The starting design is a nanobody that sits against the SCP2 sterol-binding domain-containing protein of an Anaerolineae bacterium, gripping a helix with its framework and CDRs while CDR3 reaches across neighbouring strands. All structures and outcomes described here come from computation, and none has been measured.

Target: MAVFATSDDFYAVMQVIFDRLIADPGATKDFQSRKMIVRIKGTDPDVEIWLNGKTNPIQASIGPQPGRADLDLLLAVDLLHRILTDQESLRAAFMDGRLKVSGNVFRAMQLADLFRKIEAIYPDVMREQGYAV

Starting nanobody: QVQLQESGGGLVQAGDSLRLSCAASGRTFSNYAYGWFRQAPGKEREFVAASNGGNSEADSVKGRFTISRNNAKNTVYLQMNSLKPEDTAVYYCVAARLRLDSETGFYTPAFYWGQGTQVTVSS

Numbering is sequential along each chain, with no antibody scheme. The target's helical Phe106 is surrounded by nanobody Ala33, Phe47, Ala50, Val94, Ala96 and Phe111. The nanobody's own Phe106 lies across the target's strands, and its Glu44 forms a salt bridge with target Arg116. Each round mutates the nanobody template, the best design so far, and is judged against it.

The first round changes Asp101 to Thr and Phe106 to Ile, and predicted binding is weaker. Asp101 lay against target Lys100, while the ring spanned target Lys41, Asp72 to Leu74 and Lys100 to Ser102. The variant cannot be placed reliably, perhaps because isoleucine covers less of this surface.

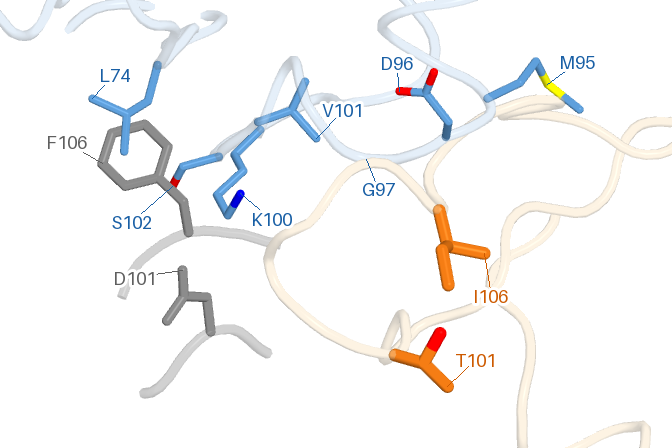
Phe106 to Ile and Asp101 to Thr, overlaid on the template's pose near target Leu74 and Lys100 to Ser102, with old side chains gray, new ones orange and target residues blue. Only one of the repeated predictions is pictured each time, with dashes for its possible hydrogen bonds; the text counts only contacts that most of the models share.

With Tyr34 to Leu, Ser56 to Lys, Leu98 to Lys and Tyr107 to Lys, predicted affinity falls. Leu98 rested on target Val105, and Tyr107 made a backbone hydrogen bond with target Val101. No dependable pose emerges; lysine may be a poor neighbour for these nonpolar residues.

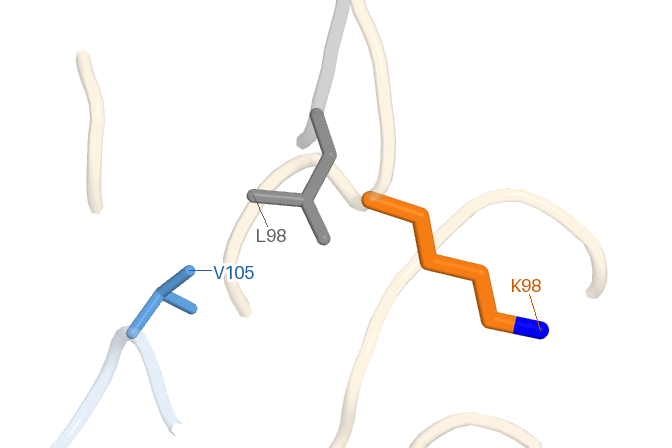
Leu98 to Lys, overlaid on the template's pose beside target Val105.

Combining Ala33 to Ser, Phe106 to Tyr, Pro109 to Ala and Ala110 to Arg is expected to enhance affinity, and the variant becomes the template. Ser33 still meets target Phe106. Tyr106 keeps the strand contacts except target Lys41, and its hydroxyl may suit this partly polar surface. Ala109 gives up proline's contact with target Val101 and grazes target Phe94, while Arg110 just reaches target Met95. No single mutation can be credited.

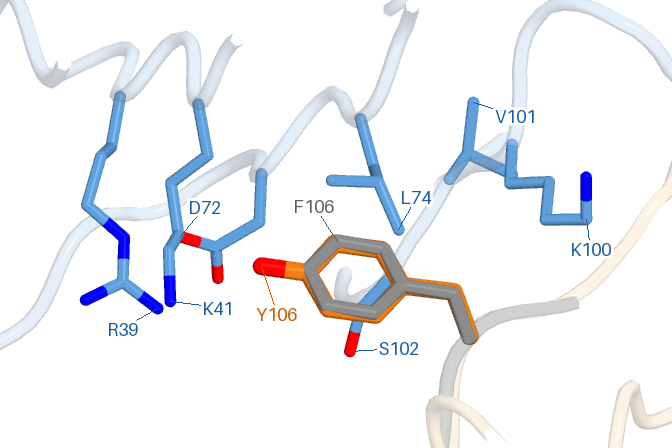
Phe106 to Tyr, with target Lys41, Asp72, Leu74 and Lys100 to Ser102.

Asn31 to Ser, Leu98 to Val, Tyr106 to Phe and Thr108 to Ser together come out far behind in the prediction. The last three trim side chains that met target Val105, the strands, and target Gly97 and Lys100, respectively. The variant's placement is too uncertain to show which loss matters.

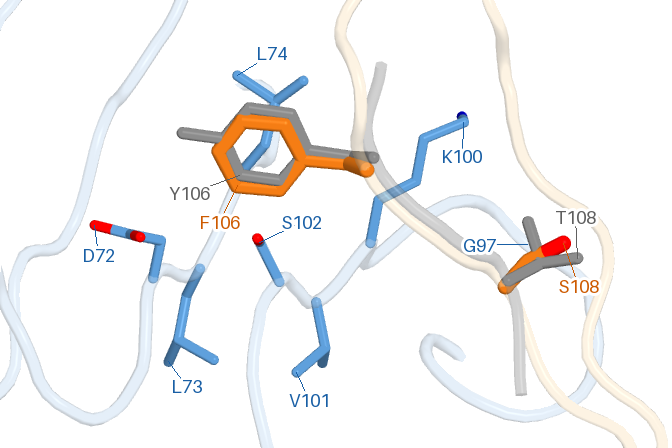
Tyr106 to Phe and Thr108 to Ser, near target Asp72, Leu74, Gly97 and Lys100.

Predicted binding is much stronger with Ser30 to Arg, Asn52 to Phe, Leu98 to Val and Thr108 to Ser, and all are carried forward. Asn52 only brushed target Gly103, whereas Phe52 lies against target Asn104, Val105 and Phe106, plausibly burying more of the hydrophobic helix. Ser108 shifts to target Phe94, Val98 loosens its contact with target Val105, and Arg30 has no lasting partner. Elsewhere, Tyr107 reaches target Val105, and backbone hydrogen bonds join Phe47 to target Gln110 and Ala109 to target Phe94. Val98 and Ser108 are evidently tolerated in this setting.

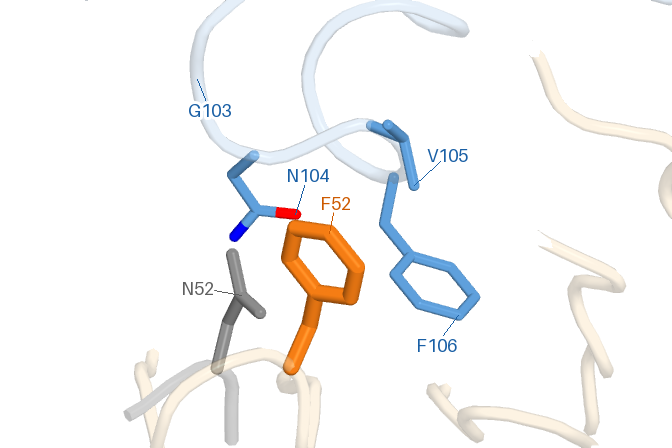
Asn52 to Phe, beside target Gly103, Asn104, Val105 and Phe106.

Next come Ser33 to Pro and Phe111 to Leu, and predicted affinity falls sharply. Ser33 adjoined target Phe106, and Phe111 nestled among target Phe94, Val105, Phe106 and Met109. Leucine may underfill that space and proline may distort CDR1, but there is no trustworthy pose to tell.

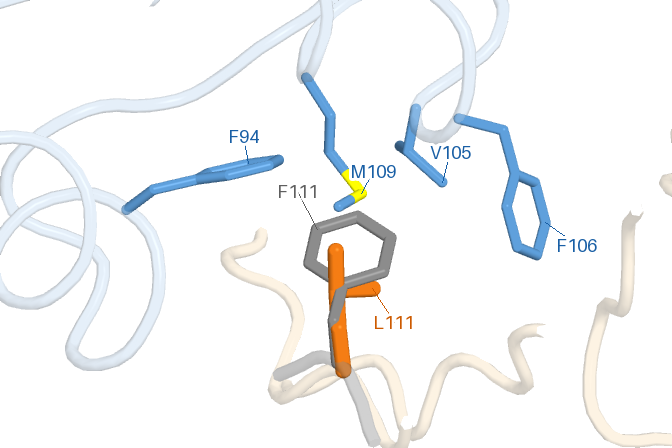
Phe111 to Leu, overlaid on the template's pose among target Phe94, Val105, Phe106 and Met109.

Tyr34 to Phe, Gly35 to Lys, Tyr106 to Asn and Ser108 to Phe are expected to reduce affinity greatly. The variant finds no settled position. Asparagine removes the ring from the strands, while large side chains at 35 and 108 could crowd target Phe106 and Phe94.

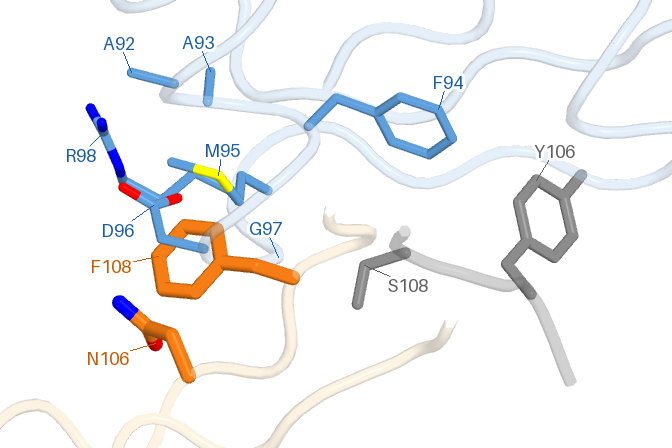
Tyr106 to Asn and Ser108 to Phe, overlaid on the template's pose near target Phe94, Met95 and Gly97.

After Asp101 to Pro and Arg110 to Asp, predicted binding is much weaker. Pro101 loses target Lys100, although Asp110 still touches target Met95. Arg99 gains a hydrogen bond to the backbone of that methionine, and Tyr107 settles against target Val101 and Ser102, but the backbone bonds of Phe47 and Ala109 disappear. Losing the acid beside a lysine may contribute.

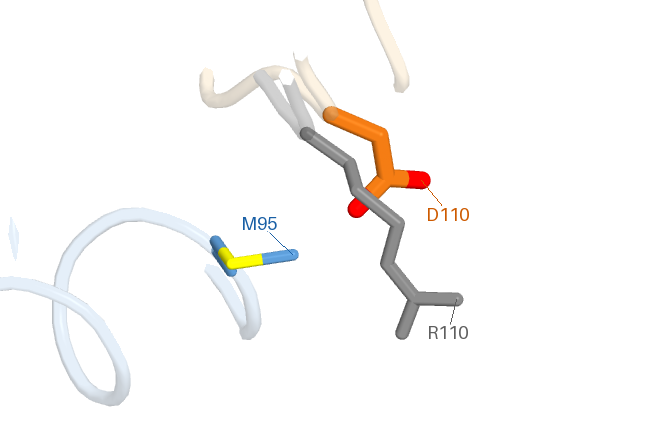
Arg110 to Asp, beside target Met95.

A variant carrying Tyr34 to Leu, Ala50 to Arg, Phe52 to Leu and Tyr106 to Arg comes out far behind in the prediction. Its pose is unresolved. Ala50 and Phe52 both bordered target Phe106, where a long charged side chain and a lost ring probably fit poorly, and Arg106 brings positive charge to a site beside target Lys100.

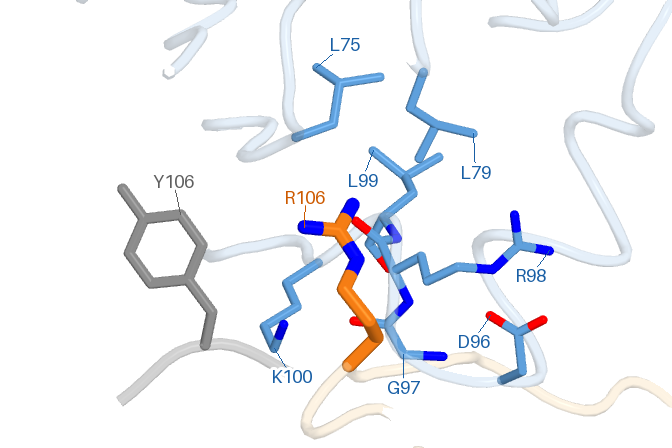
Tyr106 to Arg, overlaid on the template's pose near target Asp96, Leu99 and Lys100.

Changing Val98 to Ala and Asp101 to Gly makes predicted affinity fall steeply. Ala98 no longer reaches target Val105, and Gly101 only skims target Lys100. Glu103 now meets target Leu74 and Gly105 hydrogen-bonds through its backbone to target Ser102, apparently without compensating. Glycine may also leave CDR3 too flexible.

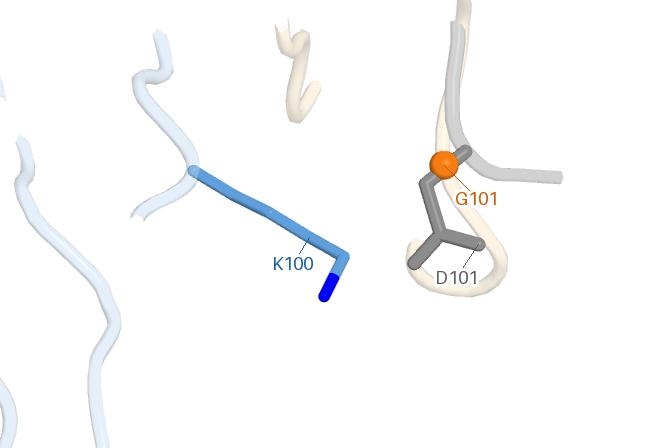
Asp101 to Gly, beside target Lys100.

With Asn31 to Ser and Gly53 to Lys, predicted binding is stronger, and this becomes the template. Neither position holds a persistent target contact before or after, and Ala109 loses its backbone bond to target Phe94, so the contacts do not explain the gain. Ser31's acceptance leaves Tyr106 to Phe as the likeliest liability in the fourth round, although phenylalanine served in the starting design.

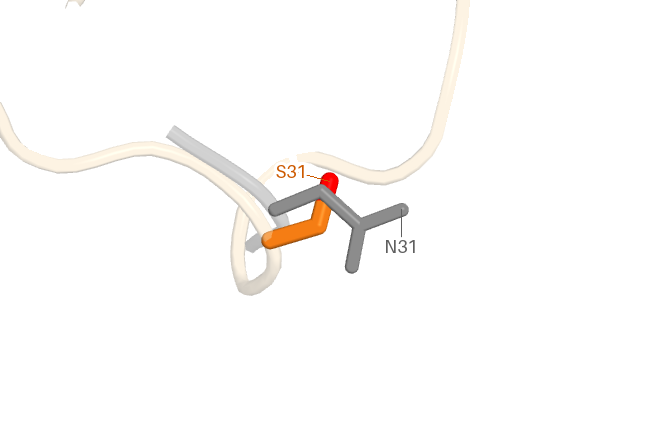
Asn31 to Ser, with no target residue close enough to draw.

Ser33 to Arg with Ala96 to Ser is expected to reduce affinity markedly. Both original residues lined the space around target Phe106, and the variant has no reliable placement. Added bulk and polarity probably disturb this snug fit.

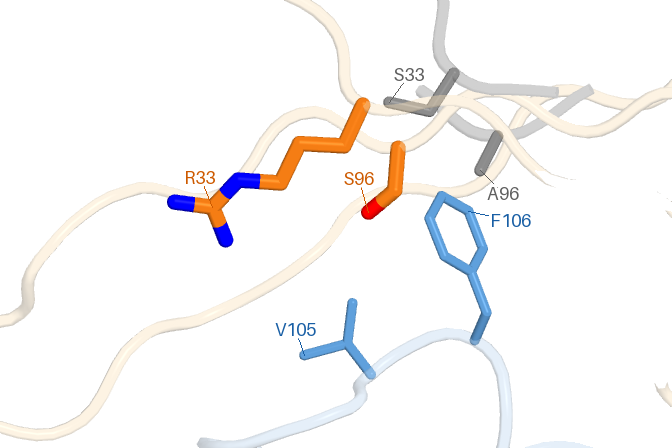
Ser33 to Arg and Ala96 to Ser, near target Val105 and Phe106.

Predicted affinity falls a long way with Tyr34 to His, Asp101 to His, Tyr106 to Glu and Tyr107 to Leu. The pose is uncertain. The mutations remove the acid beside target Lys100 and the rings that met the strands and target Val105, and Glu106 could be repelled by target Asp72.

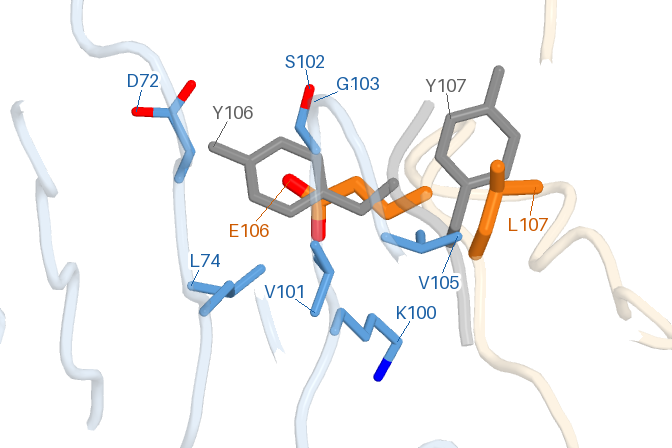
Tyr106 to Glu and Tyr107 to Leu, near target Asp72, Leu74, Lys100 and Val105.

Gly35 to Val, Thr104 to Phe, Ser108 to Ile and Phe111 to Ile give much weaker predicted binding. The first three add bulk beside target Phe106, Leu74 and Phe94, respectively, and the last removes a central ring. Either effect could explain why no convincing pose is found.

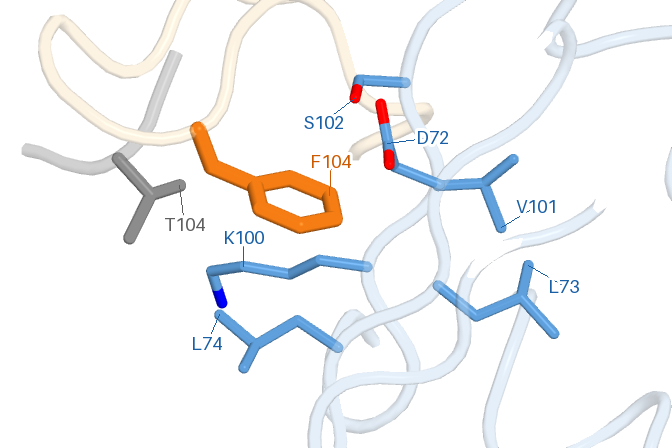
Thr104 to Phe, near target Asp72, Leu74 and Lys100.

The combination of Val94 to Gly, Arg99 to Tyr, Ser108 to Thr and Phe111 to Ala comes out far behind in the prediction. Its position cannot be established. Val94 and Phe111 both touched target Phe106, so shrinking them probably hollows out the hydrophobic core of the interface.

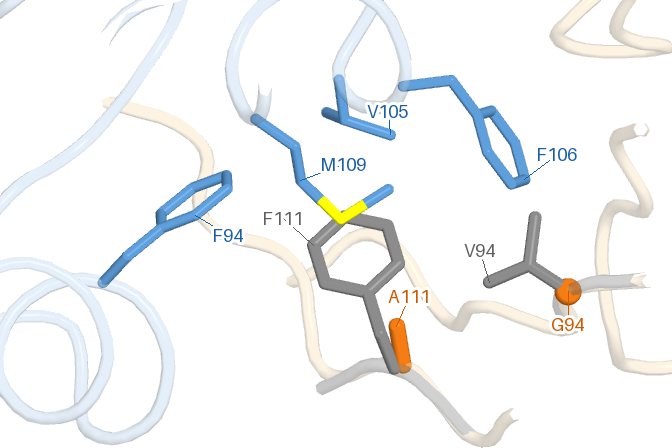
Phe111 to Ala and Val94 to Gly, overlaid on the template's pose near target Phe94, Val105, Phe106 and Met109.

The best design is the template from the eleventh round, with a confidently modelled interface and much stronger predicted binding than the start.

Final nanobody: QVQLQESGGGLVQAGDSLRLSCAASGRTFRSYSYGWFRQAPGKEREFVAASFKGNSEADSVKGRFTISRNNAKNTVYLQMNSLKPEDTAVYYCVAARVRLDSETGYYSARFYWGQGTQVTVSS

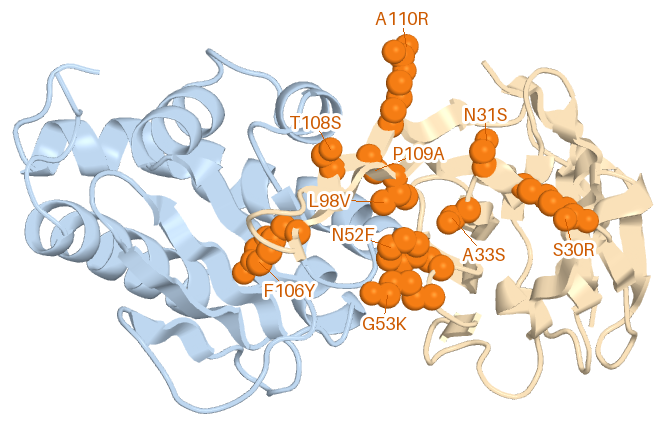
The final complex, with the target pale blue, the nanobody pale orange and side chains that differ from the start as orange spheres.

Although mutations were always tested in groups, the predictions favor enclosing target Phe106 and its hydrophobic neighbours Phe94, Val105 and Met109. On the nanobody, this means aromatic residues at 37, 47, 52, 111 and 113, with compact ones at 33, 35, 50, 94, 96 and 108. Along the target's strands, they favor nanobody Tyr106, the backbone bond from Tyr107 to target Val101, and Asp101 beside target Lys100. At the rim, nanobody Glu44 and Glu46 pair with target Arg116 and Arg34, and Ser56 hydrogen-bonds to target Asn104. The predictions argue against adding bulk or charge around target Phe106, replacing nanobody Asp101, or removing the rings at nanobody positions 106 and 111.